# Tuning a helical minibinder against phosphoribosyl-ATP pyrophosphohydrolase

The target, a phosphoribosyl-ATP pyrophosphohydrolase from Spirosomataceae, has this sequence: MKTSIEQVQEFHEVFNHPVAESPTIPDQATVDFRVKFIREELDELVKAVEAGDLVELADALGDIQYVLDGFFLNAGLHEKKDAILTEIHRSNMSKACHSIEHAVETMNALGRDGYECYYQQIGGKYIVKRRSDGKVMKALGYCKPNLKPIINHAK

The starting design is a 68-residue minibinder: NNLSPEEKEKLLEFYAEIIRKLIRIYMKLSEKVNKTDDLEESQKYQALHEKAEQGISIVEAKYLAVEQ

A model of the two together, with the target as the first chain:
Amino acid sequence: MKTSIEQVQEFHEVFNHPVAESPTIPDQATVDFRVKFIREELDELVKAVEAGDLVELADALGDIQYVLDGFFLNAGLHEKKDAILTEIHRSNMSKACHSIEHAVETMNALGRDGYECYYQQIGGKYIVKRRSDGKVMKALGYCKPNLKPIINHAK
Amino acid sequence: NNLSPEEKEKLLEFYAEIIRKLIRIYMKLSEKVNKTDDLEESQKYQALHEKAEQGISIVEAKYLAVEQ
Repeated sequence: MKTSIEQVQEFHEVFNHPVAESPTIPDQATVDFRVKFIREELDELVKAVEAGDLVELADALGDIQYVLDGFFLNAGLHEKKDAILTEIHRSNMSKACHSIEHAVETMNALGRDGYECYYQQIGGKYIVKRRSDGKVMKALGYCKPNLKPIINHAK
Repeated sequence: NNLSPEEKEKLLEFYAEIIRKLIRIYMKLSEKVNKTDDLEESQKYQALHEKAEQGISIVEAKYLAVEQ
């Protein structure tokens, strides 16, 4: 069956909504429209949670995803969406340490930068947190997302 | 499990030293991933970065088995 982005692309084709042929920043009117819709759907999500209404929460989550997929299409990033999300996921997972020694070395490095930290073991991972506020700190070897080659690749 | 306390401590330190070397490699690889605009080169370093990560996990498992 079609993916969510493929279904939204079908909607754009039927209703003559913009789909960019290559990665681009859309015109300001398109950006303003998408940002407004995302804000409205976030408000509906908050209302659903406050009401304890699971059906409305599911509707709001689905609508937010639909609008986000439309923005990917406006920006010509739709064919790269899976690669973008995979790269972000890879980066986020590299925040964790993979051994006690890795966590200790990470804490020592952060301590030299003035941060007092501790670690928590969770499912074979070691998560270093700042003591003052519990913020998840980046492990030694954390790899930030590198999206530029993904966006620039001729697919 | 038939190791003397001294032998056990030496083996644990050996595994910890290997992990420290792997951490240094892991850090260098994260930098290499982010220095290139070439997708194939970036993916090559991502794969090596993942292998170093897996190596840390594998050696940790050996460390924990000795430590009990």

Binder helix 1 runs from target S99–E105 along the loop at L140–N146. The binder's connecting loop reaches target K148, and helix 2 meets target P149–H153, E87, R90 and H98. All structures and effects described here are computational predictions, evaluated where the two proteins meet, and none is a measurement.

Each mutant is built on and compared with the reference, the best design so far.

## Around target H102 and the L140–C143 loop

The first mutant combines I23->T and D37->G. I23, in helix 1, packs against target H102, E105 and L140, while loop residue D37 forms a salt bridge with target K148. Computed binding goes down sharply. T23 retains only H102, and G37 merely grazes target P149. Lost nonpolar contact and the lost charge pair could both contribute.

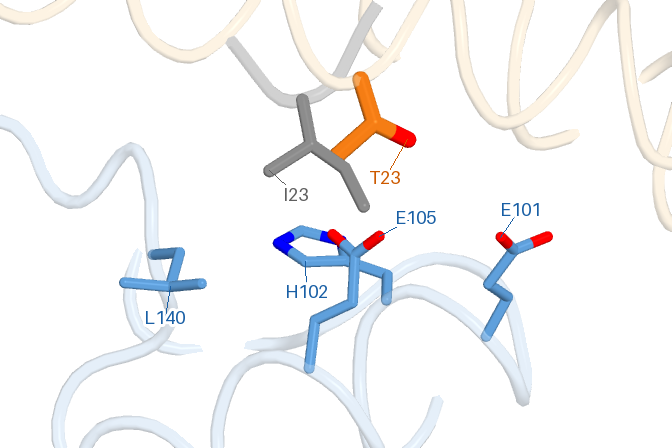
I23->T near target H102, E105 and L140, with the old side chain gray, the new one orange and target residues blue. Dashes in these pictures mark polar contacts in a single prediction; the text counts only contacts that most of the models share.

M27->E changes a helix 1 residue that lies against target L140 and G141. The mutant underperforms badly in silico and has no reliable bound arrangement. A carboxylate is probably costly to bury against leucine and glycine.

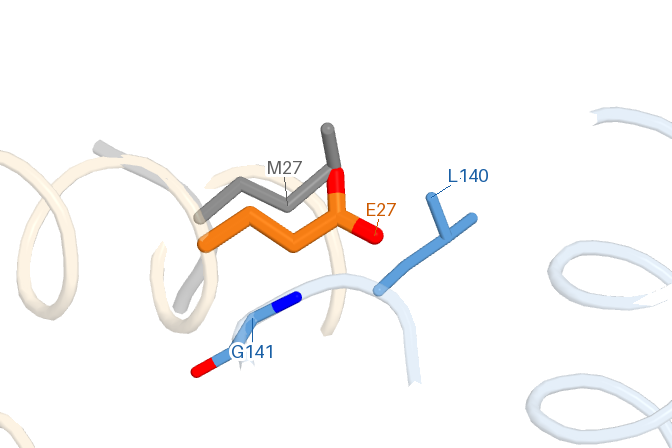
M27->E beside target L140 and G141, overlaid on the reference pose.

In helix 2, H49 hydrogen-bonds to the backbone of target G141. The replacement H49->Y is computed to be favorable, and this mutant becomes the reference. Tyrosine keeps the bond and also packs against target C143, so its longer aromatic side chain plausibly adds contact without sacrificing polar pairing. Binder S30 gains a hydrogen bond to the target Y142 backbone.

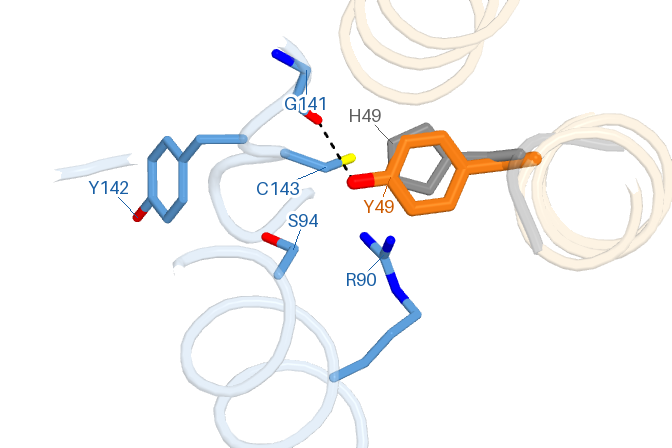
H49->Y with target G141, Y142 and C143.

I23->D and Y26->I come together in helix 1, where I23 touches target H102, E105 and L140, and Y26 touches target H102 and G141. The pair is expected to hurt greatly, and no dependable pose emerges. Aspartate may be repelled by E105, and isoleucine lacks tyrosine's broad ring, but their effects cannot be separated.

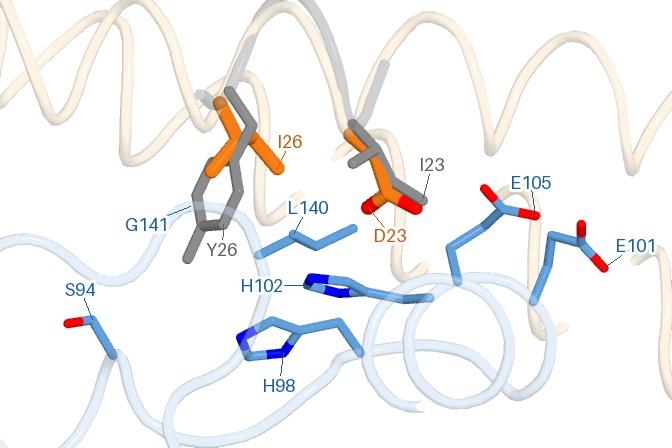
I23->D and Y26->I near target H102, E105, L140 and G141, overlaid on the reference pose.

## Target H98 and the stretch from Y142 to H153

E53->L alters a helix 2 residue resting on target H98. This mutant falls far below the reference in silico. Leucine still touches H98, while helix 1 loses some contacts and gains others, with binder S30 bonding to the backbone of target G141 instead of Y142. The position may prefer a polar side chain, though the contacts do not explain so large a drop.

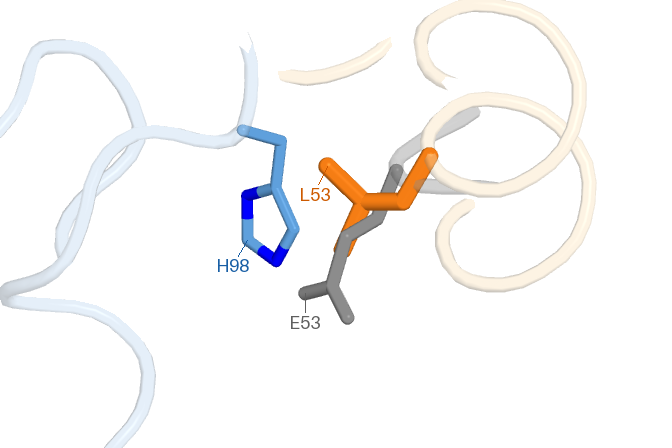
E53->L beside target H98.

S30, in helix 1, bonds to the target Y142 backbone and packs against target C143. With S30->I, computed binding drops steeply, and the binder cannot be placed with confidence. Isoleucine has no hydroxyl to offer and probably crowds the target loop.

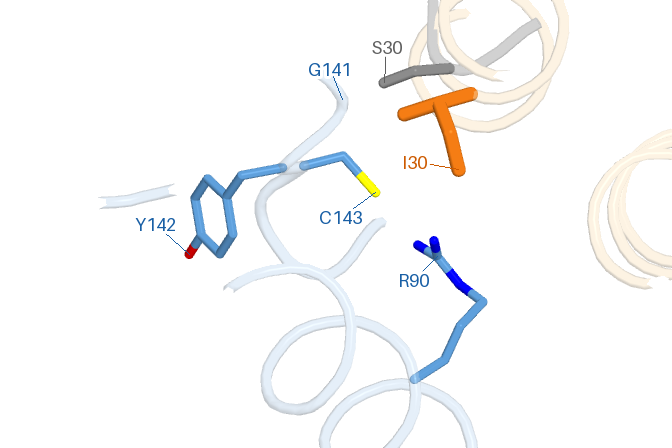
S30->I near target G141, Y142 and C143.

L39->Q replaces a helix 2 leucine lying on target P149 and H153. It is computed to be strongly unfavorable. Glutamine touches target P149 and N152, and although binder S42 gains a hydrogen bond to target N146, binder V33 and T36 lose their backbone bonds to it. Leucine's nonpolar fit seems to hold this end of the binder in register.

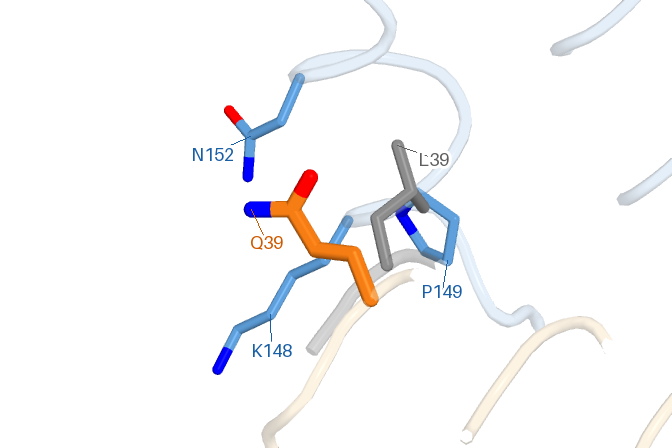
L39->Q near target K148, P149 and N152, with the old binder overlaid on the new pose.

E53->Q and I56->N change helix 2 residues that both pack against target H98. Computed binding stays about level, so the reference is kept. Both still touch H98, and N56 adds hydrogen bonds to target S99 and H102, perhaps offset by the loss of nonpolar surface. In this pairing at least, position 53 can be polar without being charged.

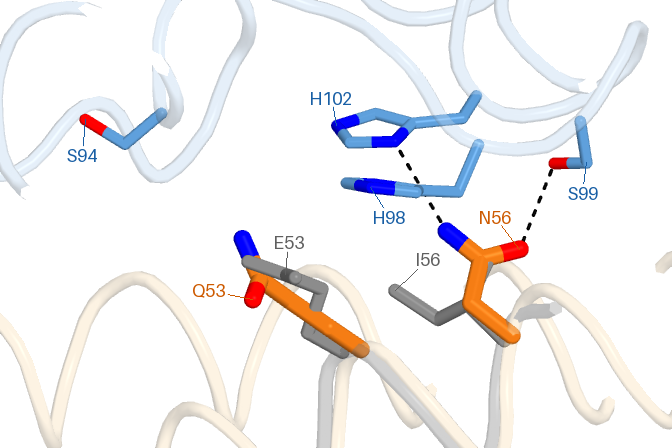
I56->N and E53->Q around target H98, S99 and H102.

## Target E101, K144 and R90

R20, in helix 1, packs against target E101 and E105 and forms a salt bridge with E101. R20->H underperforms by a wide margin in silico, leaving the pose uncertain. Histidine is shorter and mostly neutral, so it is unlikely to stand in for arginine at this acidic patch.

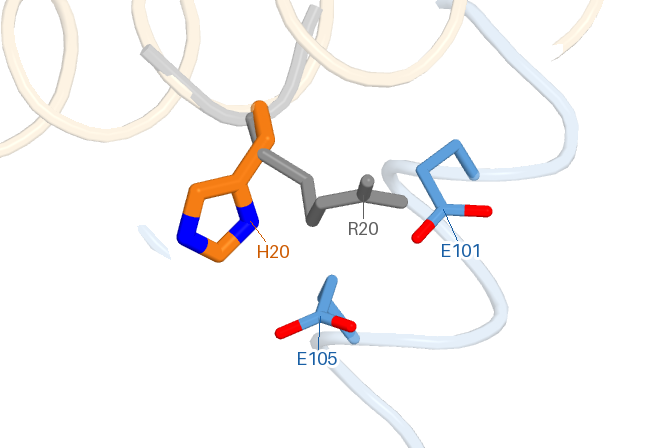
R20->H near target E101 and E105, overlaid on the reference pose.

Next door, I19->F replaces a residue touching target S99 and E101. The change is expected to hurt severely, and it yields no trustworthy complex. The rigid ring may not fit where isoleucine does.

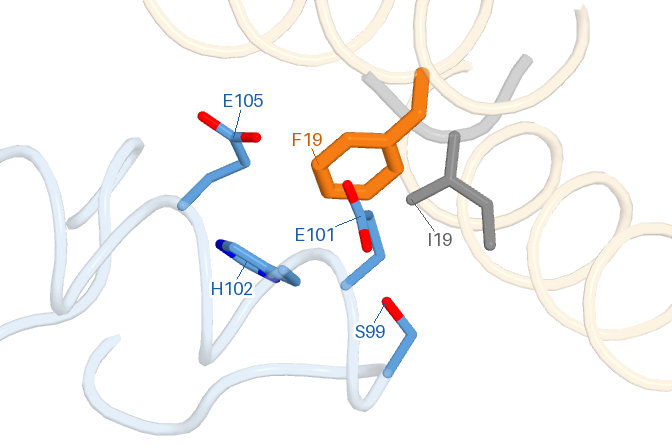
I19->F near target S99, E101 and H102.

N34->Q lengthens a side chain at the end of helix 1 that packs against target K144. Computed binding goes up, making this the new reference. Q34 touches target C143 as well as K144, hydrogen-bonds to the K144 backbone, and bonds through its own backbone to target N146. The extra methylene probably helps the amide reach the loop. Binder L39 also regains contact with target I150.

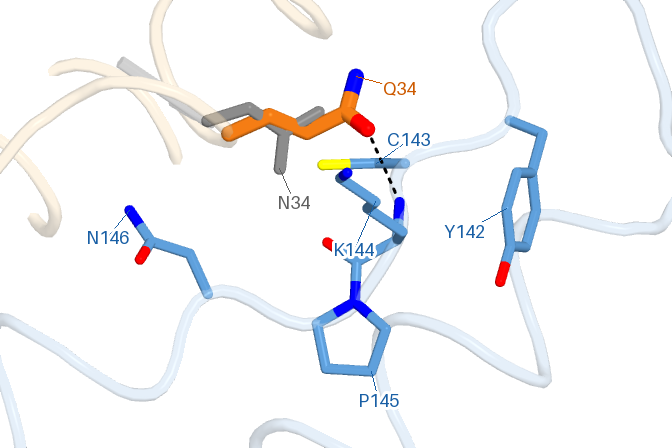
N34->Q along target C143, K144 and N146.

A16->L and Q46->I act on different helices. A16, in helix 1, touches target E101, while Q46, in helix 2, hydrogen-bonds to target E87 and packs against target R90. The mutant outperforms the reference in silico, and both replacements are carried forward. L16 stays on E101, I46 keeps R90 but gives up the E87 bond, and binder E60 gains a bond to the target I100 backbone. Nonpolar packing on the hydrocarbon stems of charged residues may explain the gain, but neither replacement can be credited alone.

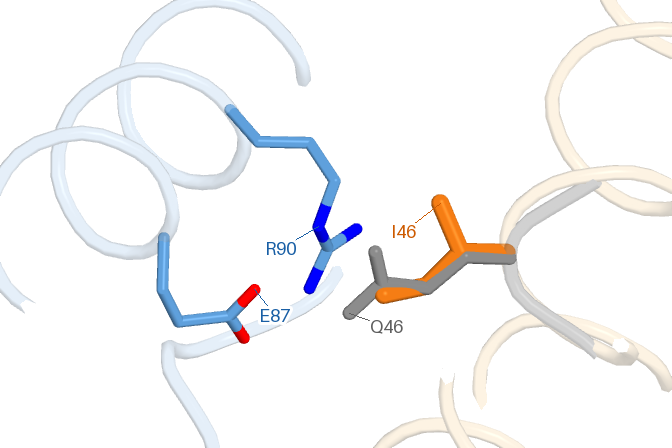
Q46->I beside target E87 and R90.

## The E101–E105 patch and the loop contacts

Binder R20 now forms salt bridges with target E101 and E105. R20->P is computed to be highly unfavorable. Proline hardly reaches either glutamate, and binder L16 loses E101. As with histidine, losing the long cationic side chain is a likely cause, and proline may also distort the helix.

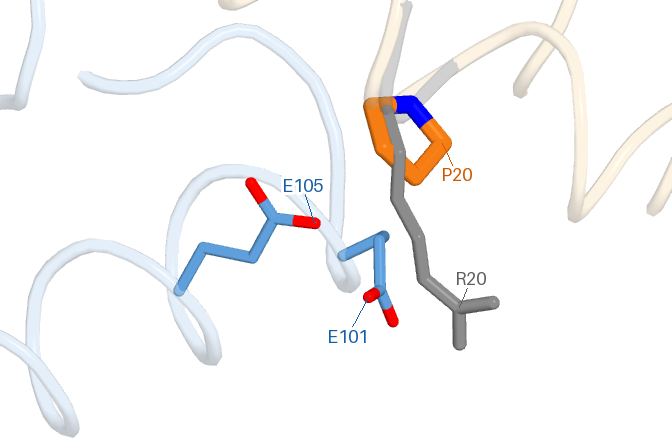
R20->P near target E101 and E105.

I19->W and L39->F place aromatic rings at opposite ends of the interface, where I19 touches target E101 and L39 touches target P149, I150 and H153. Computed binding plunges, with no convincing docked structure. Crowding at position 19 would agree with the phenylalanine result there, so the effect of F39 itself remains unknown.

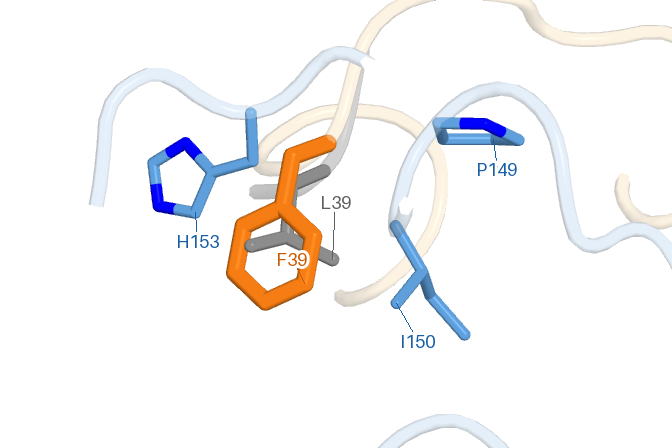
L39->F near target P149, I150 and H153.

I23->H and S30->W both lie in helix 1. I23 packs against target H102 and L140, and S30 bonds to the backbone of target G141 and Y142. Together they are expected to hurt substantially. H23 bonds to target H98 and E105 but leaves L140, while W30 spreads over target G141–C143 and loses the Y142 bond. Binder L16 and I19 both lose target E101, suggesting that the new rings displace the helix despite making contacts of their own.

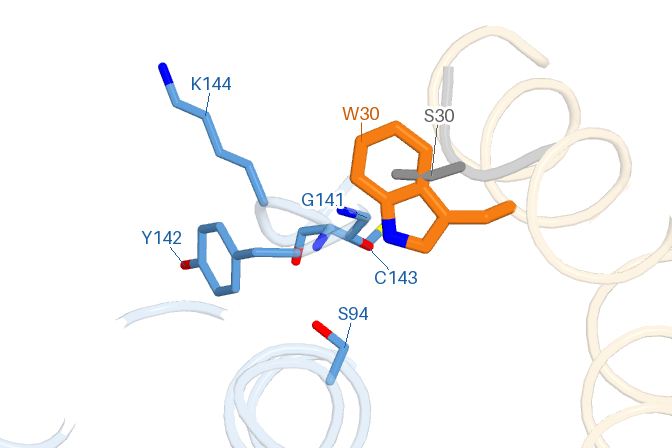
S30->W against target G141, Y142 and C143.

R24->H changes a helix 1 residue that only brushes target E105. It is essentially neutral in silico and is not adopted. Histidine makes no consistent target contact, so this arginine, unlike R20, appears peripheral.

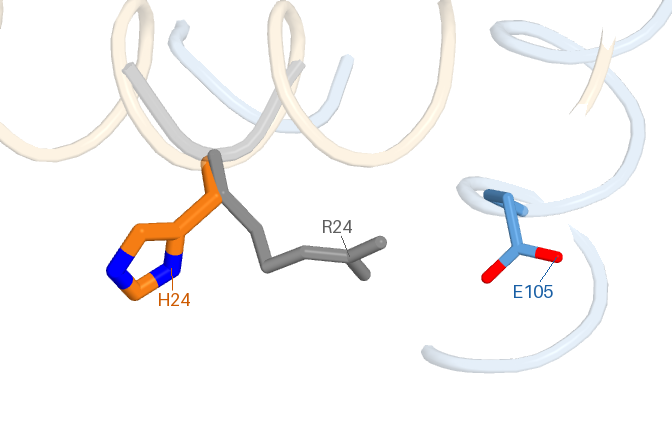
R24->H near target E105.

I19->F is tried again, now with L16 nearby and I19 touching only target E101. It underperforms heavily in silico, again without a credible pose. The altered surroundings apparently make no room for the ring.

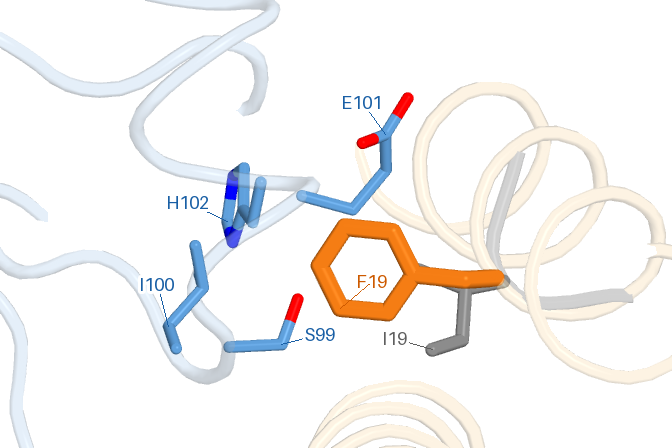
I19->F near target S99, E101 and H102, overlaid on the reference pose.

## The whole interface

The best design carries A16->L, N34->Q, Q46->I and H49->Y. It far outperforms the starting design in silico, and its interface is predicted with confidence.

Its sequence is: NNLSPEEKEKLLEFYLEIIRKLIRIYMKLSEKVQKTDDLEESQKYIALYEKAEQGISIVEAKYLAVEQ

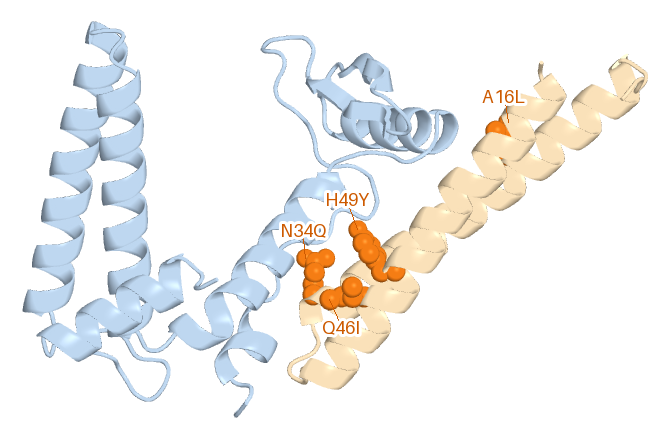
The final complex, with the target pale blue, the binder pale orange and side chains that differ from the start as orange spheres.

Along binder helix 1, the predictions favor a long positive side chain at position 20 for target E101 and E105, with isoleucine beside it at 19. They favor nonpolar M27 against target L140 and G141. I23 and Y26 also look worth keeping near target H102, although they change only in paired replacements. The target's G141–N146 loop appears to want well-fitted hydrogen bonds to its backbone, from a small serine at binder position 30, glutamine at 34 and tyrosine at 49.

Elsewhere, the predictions favor leucine at binder position 39 against target P149–H153, a polar residue at 53 beside target H98, and L16 and I46 as a pair. They argue against aromatic bulk at 19, histidine or proline at 20, an acid at 27, larger hydrophobic residues at 30, glutamine at 39 and leucine at 53.